# Reshaping a minibinder against a bacterial MBL fold metallo-hydrolase

The starting design was an 85-residue helical minibinder that rested two of its helices against the loops and strands of its target, a bacterial MBL fold metallo-hydrolase. All structures and binding changes described here were computed, not measured in the lab.

Target sequence: MLDELTVTVLAEDSVPYESPLLGQHGVSYWLEAEREGITKRILVDVGQNPEALLFNIEKLAIPLSQTDAIVLTHCHYDHTKGLARVLEAIGKKNVPVIAHPALFRLNFVTDPFFQHVGVMQGDRPEDLRAKGGELVLVSGPLQLMPGLSTTGEVPRVTDFEEVGIALSTLDGNGRVVPDRMPDDLSLAARIKDRGIVLVTGCSHAGIINILRHVAARGEKLEAVIGGLHLVEASDERIEKTVRALAEYSPSLVAAGHCTGFRAQAALYRMLGERFSTMGAGSVFRFA

Starting binder: MALNLKSANLSDEEREAIISSPEYKEFKSEKLEGKDELGREAWLNILRMLLAGASRIVVEANARVFGFSSDDDPDLAEILAEAYS

Folding the sequences together gives this model.
């Protein structure tokens, strides 16, 4: 178990009132996890605009050159675009870049027109390796340290959760098929005497599917931080999600990015002061 | 145990076949026998990283976070020597 976790939001669609930081459509988190005097520094996603991200990193005095690992929650450009530029700014060799094996697949929308929305040119495996990145592509959970793990590929067991966008990919025969986002990963931090802190990108796997997976033994949920991808969800999907989340009795739900205003309002009505928005520069501490 | 960990350049299909095999499950059981929960977690991570083709530097750095070093663990030293020979 960790002794302490600090989550700093480096990039988000919003900035707080009077903030000098830059917003962007995309997310990035800086995690500092401590156990028994050992601190690991994890960069989770990189937004889509590396210059805005690096501006915020400088303003927040983030020690980017001390990055121990990078985790990519899924392939979408608003989480991965500019990673090669960020690796260049880190300036290290053998930086683990942890993701699902399907990360680099073609992922696209077809309506109203074809648009690739996955990992862009300039951030392909060869580009990342050239800048000191070392790909660690695993479908199972991977522990970054005792008490901090990726979820691995999340089982889809709820009857009301879906990816949240009509996405397509190609199968092994080159046919266009629905993309079920098998690459959607989250991070679970287990904090001594507090419970699980879940850090998620967009929860394309479904936030309740993720929670069933990480808290399967009835562990206490301390917090959820990230996107819930409810921005285009029906009122019914939102209501079912908010009720199921409340049953975990979290101390904090900090939701933004792809969550959407209607879902944030529903979360606030259900959780009151335990709901928070998140924006660039938000800091959440667990000890 | 007859697992071939010699090449870090396995395709995704080859890695999945190894992970699903009875030989891998038996190897995992043997390396996990007699270990506490932390030791079991460390060894599972090591195996996942090796099968993912991670460099020796990355694997050793992760092992050290769990309190294991190839200097002090002959099974770890043997597996790393085989994987990166």
């Amino acid at each position: 178990m960790l002794d302490e976790l600090t989550v700093t939001v480096l990039a988000e669609d919003s900035v707080p009132y009077e903030s000098p930081l830059l917003g962007q459509h995309g997310v990035s988190y800086w995690l500092e996890a401590e156990r028994e005097g050992i601190t690991k520094r994890i960069l989770v996603d990189v937004g889509q605009n590396p210059e805005a991200l690096l501006f915020n990193i400088e303003k927040l005095a983030i020690p980017l050159s001390q990055t121990d690992a990078i985790v990519l929650t899924h392939c979408h450009y608003d989480h991965t675009k500019g990673l090669a530029r960020v690796l260049e700014a880190i300036g290290k060799k053998n930086v683990p870049v942890i993701a699902h094996p399907a990360l680099f697949r073609l992922n696209f929308v077809t309506d109203p027109f074809f648009q690739h929305v996955g990992v862009m040119q300039g951030d392909r495996p060869e580009d990342l390796r050239a800048k000191g990145g070392e790909l660690v592509l695993v479908s199972g959970p991977l522990q970054l340290m005792p008490g901090l793990s990726t979820t691995g590929e999340v089982p889809r067991v709820t009857d009301f959760e879906e990816v949240g966008i009509a996405l397509s990919t190609l199968d092994g025969n080159g046919r266009v098929v629905p993309d079920r986002m098998p690459d959607d990963l989250s991070l679970a931090a287990r904090i001594k005497d507090r419970g699980i802190v879940l850090v998620t990108g967009c929860s394309h796997a479904g936030i309740i599917n993720i929670l069933r997976h990480v808290a399967a033994r009835g562990e206490k949920l301390e917090a959820v931080i990230g996107g819930l991808h409810l921005v285009e969800a029906s009122d019914e999907r939102i209501e079912k999600t908010v009720r199921a989340l409340a049953e975990y009795s979290p101390s904090l739900v900090a939701a933004g990015h792809c969550t959407g205003f209607r879902a944030q309002a529903a979360l606030y009505r259900m959780l009151g002061e335990r709901f928070s928005t998140m924006g660039a520069g938000s800091v959440f501490r667990f000890a | 145990m007859a697992l071939n960990l010699k090449s870090a350049n396995l395709s995704d299909e080859e890695r999945e076949a190894i992970i699903s095999s009875p030989e891998y499950k038996e190897f995992k059981s043997e390396k996990l026998e007699g270990k506490d929960e932390l030791g079991r977690e460390a060894w599972l991570n090591i195996l996942r990283m090796l099968l993912a083709g991670a460099s020796r530097i990355v694997v050793e750095a992760n092992a050290r976070v769990f309190g294991f070093s190839s200097d002090d663990d002959p099974d770890l030293a043997e597996i790393l020597a085989e994987a990166y020979s």

Helix 3 of the binder followed a target loop, with L38 against target P146, E41 and N45 against Q143, M49 against L142 and R48 against P141. Helix 4 reached the same loop through N62, V65 and F66, while its I57 and V58 leaned on target N94. Between the helices, binder S55 hydrogen-bonded to target E134.

Each step applied mutations chosen by a script to the template, meaning the best design up to that point.

## Step 1: A52->E

Judged against the template, A52->E conferred greatly diminished predicted binding. The helix 3 alanine had grazed target V136, L137 and V138, and the variant could not be placed reliably. A larger, charged side chain probably suited this hydrophobic strand poorly. A52 stayed.

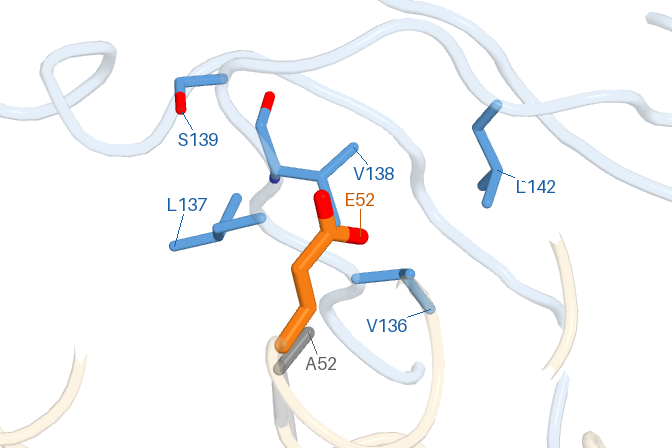
A52->E overlaid on the earlier pose, with the old side chain in gray, the new one in orange and target residues, including V136, L137 and V138, in blue. In every panel, a dashed line is a polar contact in that particular model; the text follows the consensus of the predictions, so the two can differ.

## Step 2: A54->K

Next to the template, the A54->K variant was predicted to bind far worse. A54 sat in the loop between helices 3 and 4, just brushing target E134 and V136. Lysine could in principle have paired with that glutamate, but no dependable arrangement emerged, perhaps because the loop lacked room. The mutation was dropped.

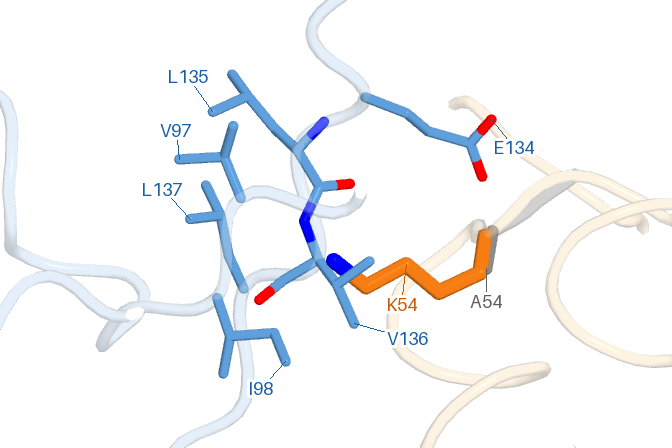
A54->K overlaid on the earlier pose, near target E134, L135 and V136.

## Step 3: V65->Y

Binding-wise, the V65->Y variant was predicted to be improved. The helix 4 valine had rested against target K40 and M145. Tyrosine kept both contacts, reached target I38 and hydrogen-bonded to target D68. Its long ring and polar tip seemed to suit a patch that mixed greasy and charged groups. This variant became the template.

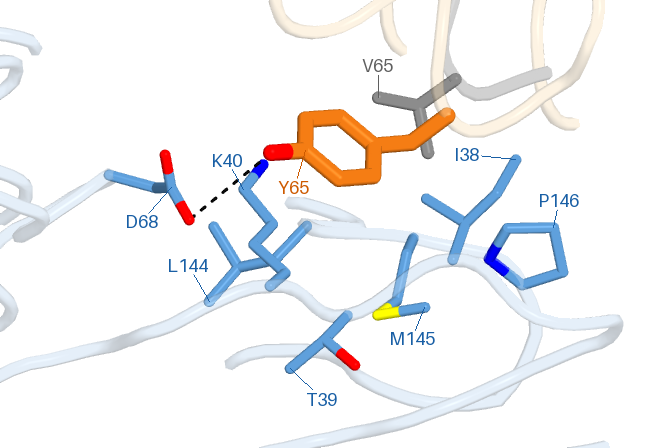
V65->Y among target I38, K40, D68 and M145.

## Step 4: E41->W + N62->T

After E41->W + N62->T, the modelled binder held on much more loosely than the template did. In that template, E41 on helix 3 lightly touched target Q143, and N62 on helix 4 skimmed target K40, Q143 and L144. The variant had no trustworthy placement. Either the bulky tryptophan or the branched threonine could have been responsible, and neither was kept.

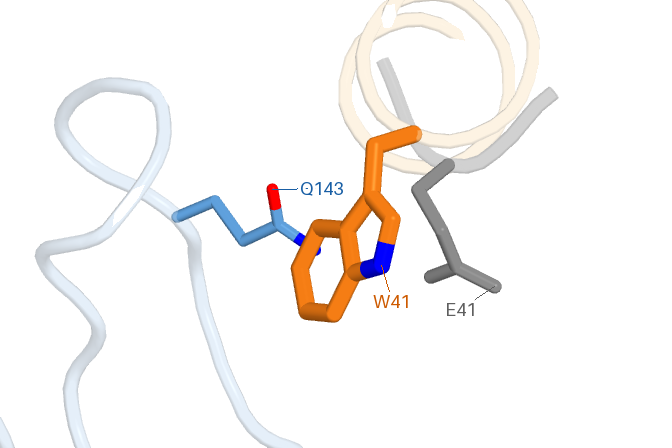
E41->W overlaid on the earlier pose, beside target Q143.

## Step 5: D12->Y + L38->I

The computed interface after D12->Y + L38->I was plausibly more stable. Both positions kept their partners: residue 12 on helix 1 lay against target P101, and residue 38 on helix 3 against target P146. Binder F66 also gained contact with target L144. Aromatic rings often stack well on proline, which may have helped, but the two mutations were not tested separately. Both entered the template.

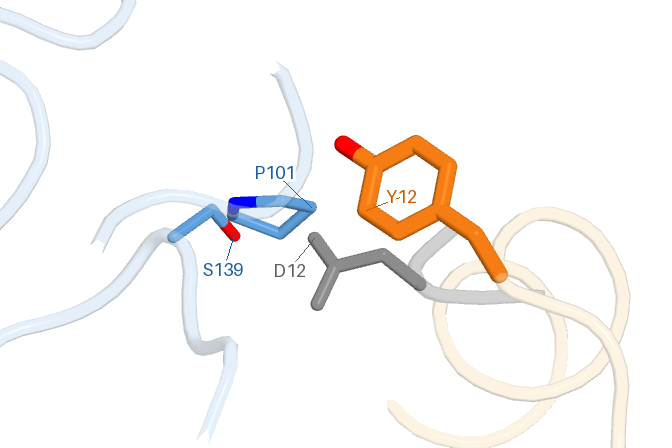
D12->Y near target P101 and S139, with the old binder overlaid on the new pose.

## Step 6: A54->K

With A54->K, now on the updated template, the modelled complex seemed far more loosely bound. Alanine still made only glancing contact with target E134 and V136, and lysine again left the binder without a convincing position. Gains elsewhere had apparently not made this loop more accommodating, so A54 remained.

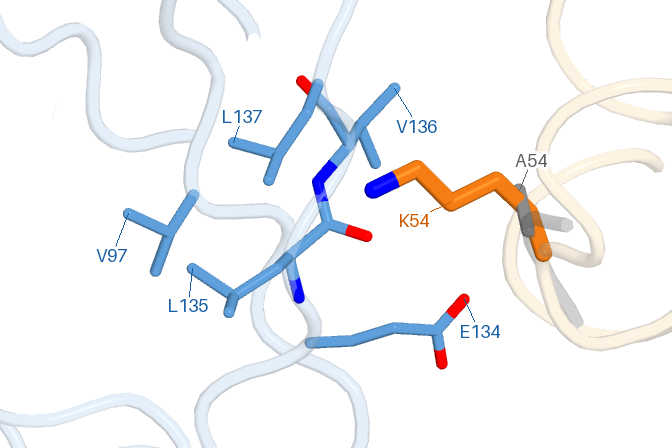
A54->K overlaid on the earlier pose, alongside target V97, E134 and V136.

## Step 7: R48->L

Judged against the template, R48->L conferred essentially no change in predicted binding. The helix 3 arginine had pressed against target P141 and hydrogen-bonded to its backbone, whereas leucine only skimmed target V138, P141 and L142. The bond may have been worth little, as is common where water can compete for the same groups. The template kept R48.

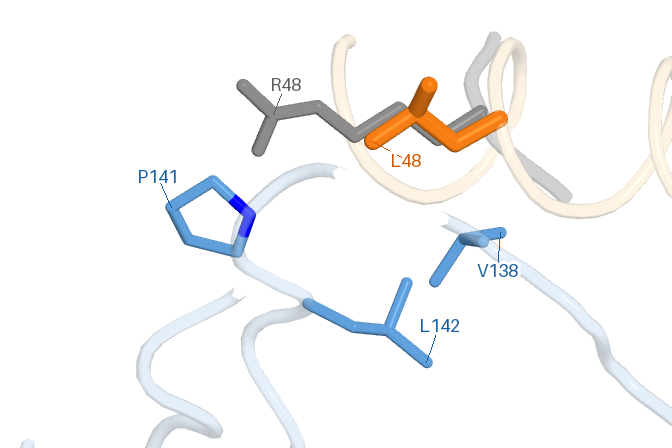
R48->L beside target V138, P141 and L142.

## Step 8: M49->I

Next to the template, the M49->I variant was expected to bind much worse. Methionine had reached from helix 3 to target L142, and with isoleucine the binder's position became uncertain. Both are hydrophobic, so shape was the likelier issue: isoleucine is shorter, stiffer and branched next to the backbone. M49 was retained.

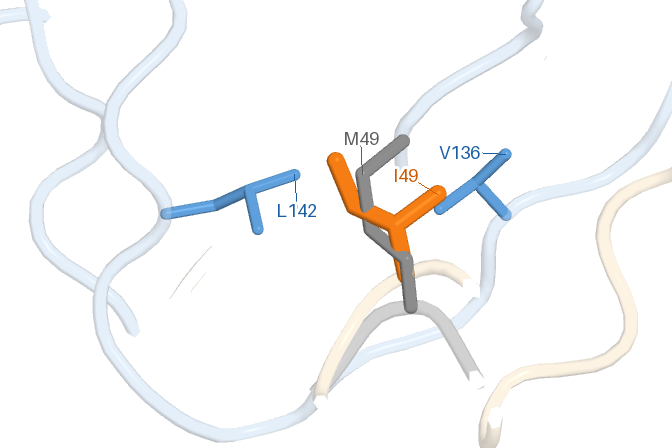
M49->I near target V136 and L142.

## Step 9: S55->R + Y65->W

Binding-wise, the S55->R + Y65->W variant was about unchanged in the prediction. In the binder's loop, arginine traded serine's hydrogen bonds to target E134 for a salt bridge and packing there, plus a hydrogen bond to target N94. Tryptophan lay against target I38, T39, K40 and D68, but gave up tyrosine's M145 contact and D68 hydrogen bond. Binder V58 also lost touch with target N94. Gains and losses may have cancelled, and the template stood.

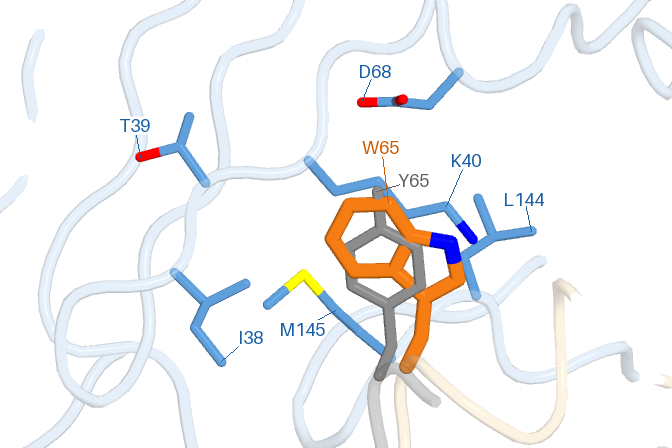
Y65->W among target I38, T39, K40, D68 and M145.

## Step 10: N62->Y + F66->M

After N62->Y + F66->M, the binder was predicted to hold on far more loosely than the template did. On helix 4, N62 had hydrogen-bonded to the backbone of target Q143, while F66 covered target Q143 through P146. No reliable complex emerged. Crowding at position 62, loss of the flat ring at 66, or both could explain this. The pair was discarded.

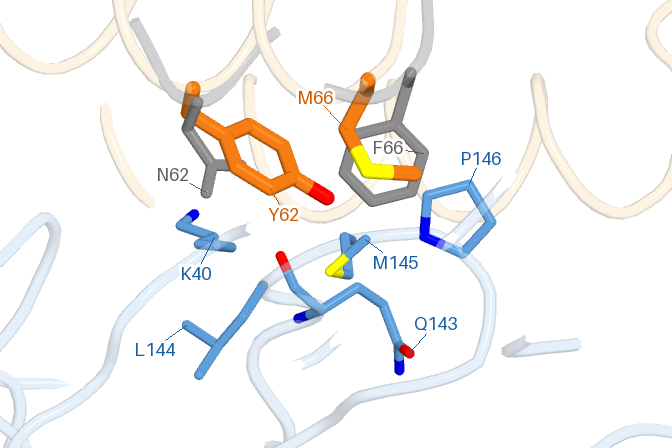
N62->Y + F66->M overlaid on the earlier pose, with target K40 and Q143 through P146.

## Step 11: D75->E

The modelled interface after D75->E was plausibly more stable. The contacts did not explain why: neither acidic residue touched the target consistently from helix 5, and binder M49 actually lost its packing against target L142. E75 was carried forward in the new template.

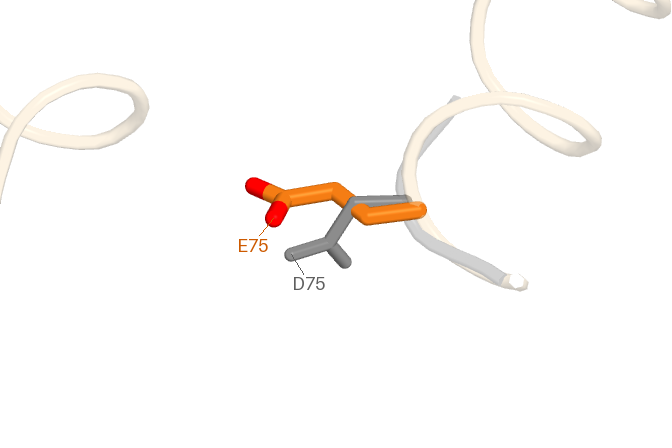
D75->E, with no target residue close enough to be drawn.

## Step 12: V58->Y + F66->L

With V58->Y + F66->L, the predicted complex seemed much more loosely bound. Valine had nestled against target N94, P96 and E134, but tyrosine retained only P96. Leucine kept most of phenylalanine's partners but missed target L144.

Elsewhere, binder E41, I57 and N62 lost their links to target Q143, N94 and K40, respectively. Binder E37 gained a salt bridge to target R217, and binder R48 and M49 picked up target G140 and L142. Such scattered changes suggested that reshaping helix 4 had shifted the whole fit. Neither mutation was kept.

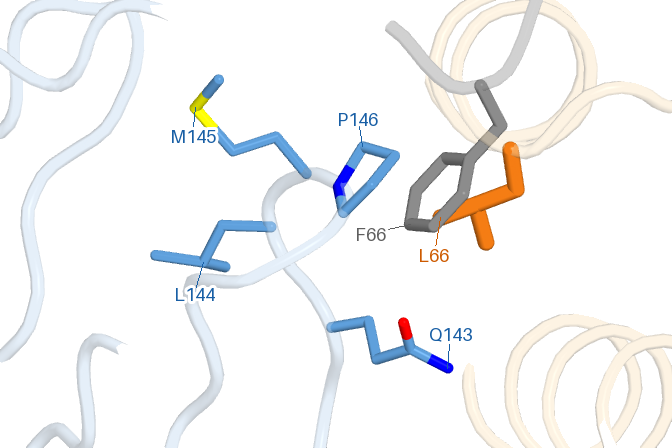
F66->L against target Q143, L144, M145 and P146.

## Step 13: E16->T + R48->D

Judged against the template, E16->T + R48->D left predicted binding about the same. Threonine on helix 1 lost glutamate's hydrogen bond to target S139, and aspartate gave up arginine's bond to target P141, merely brushing V138, P141 and L142. Binder M49 regained target L142, while N45 lost its packing and N62 its bond to the target Q143 backbone. As in step 7, the arginine appeared dispensable. The template did not change.

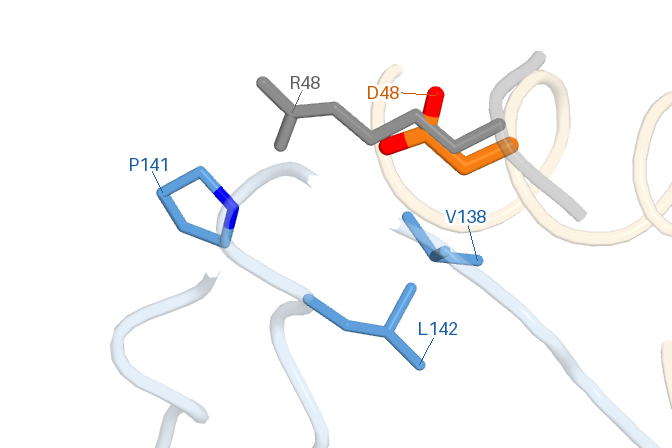
R48->D beside target V138, P141 and L142.

## Step 14: E16->D + V58->M

Next to the template, the E16->D + V58->M variant was computed to bind far worse. The shorter aspartate hardly reached target S139, losing the hydrogen bond. Methionine kept valine's contacts with target N94, P96 and E134, yet binder N62, one turn along, lost its bonds to target K40 and the Q143 backbone. Extra bulk may have nudged helix 4, though the change at position 16 could also have mattered. Both were rejected.

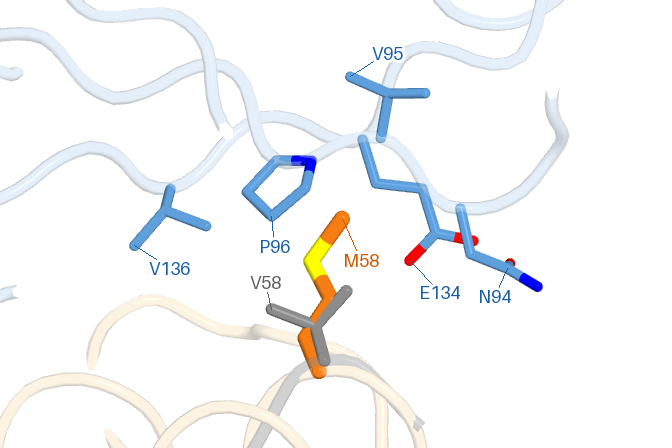
V58->M among target N94, P96, E134 and V136.

## Step 15: L3->I + S7->G

Binding-wise, the L3->I + S7->G variant was improved in the prediction. Both positions lay in the loop at the binder's N-terminus and made no lasting contact with the target before or after, so the interface offered no explanation. Both mutations joined the template.

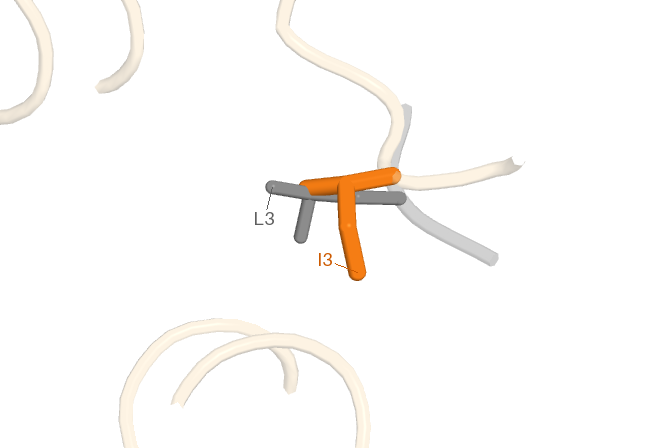
L3->I, with no target residue near enough to appear.

## Step 16: Y12->F + A54->G

After Y12->F + A54->G, the binder was expected to hold on much more loosely than the template did. Y12 had rested on target P101 and A54 had grazed target E134 and V136, but the variant could not be positioned with confidence. Only a hydroxyl and a methyl group were removed. Glycine may have loosened the loop, though the loss could not be assigned to either mutation. The template was retained.

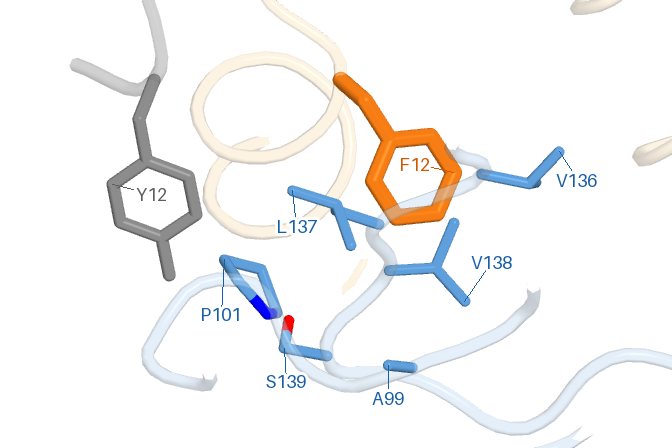
Y12->F overlaid on the earlier pose, near target A99, P101 and S139.

## Step 17: E41->R

The computed interface after E41->R was plausibly far less stable. Arginine still lay against target Q143, but it brought a positive charge close to target R217, and binder I38 lost contact with target P146. Repulsion probably unsettled this end of helix 3. E41 stayed.

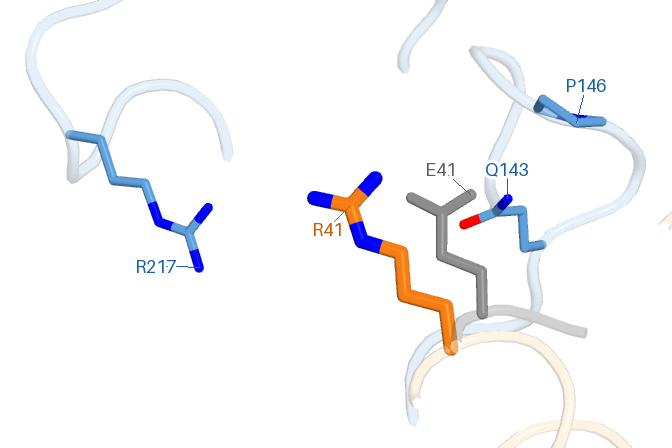
E41->R near target Q143, P146 and R217.

## The resulting design

The best design came from step 15 and carried L3->I + S7->G + D12->Y + L38->I + V65->Y + D75->E. It was predicted to bind far better than the starting design, with a confidently modelled interface.

Final binder: MAINLKGANLSYEEREAIISSPEYKEFKSEKLEGKDEIGREAWLNILRMLLAGASRIVVEANARYFGFSSDDDPELAEILAEAYS

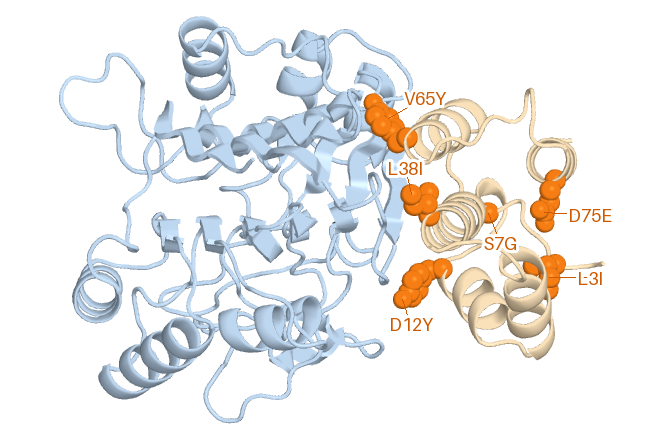
The whole final complex, with the target in pale blue, the binder in pale orange and side chains that differ from the start as orange spheres.

## What this target wants from a binder

The predictions favored a close fit along the target loop from P141 to P146. Binder I38, M49 and F66 supplied hydrophobic packing there, while N45 and N62 offered small polar side chains to the target's backbone. The clearest gain at the interface came from tyrosine at binder position 65, spanning target I38, K40 and M145 and bonding to D68. Tyrosine at position 12, against target P101, was favored together with isoleucine at 38.

Near the target's strands, the predictions favored compact binder residues: alanine at 52 and 54 and valine at 58, although the evidence for valine came only from paired mutations. Alongside them, binder I57 covered target N94, and a polar residue at 55 engaged target E134. Position 48 was permissive despite its hydrogen bond.

The predictions disfavored long, charged side chains at binder positions 52 and 54, isoleucine at 49, and a positive charge at 41 near target R217. Every pair that replaced N62 or F66 also fared badly. The amount of contact was a poor guide to what could change, since two alanines that scarcely met the target tolerated their substitutions far less well than a firmly engaged arginine did.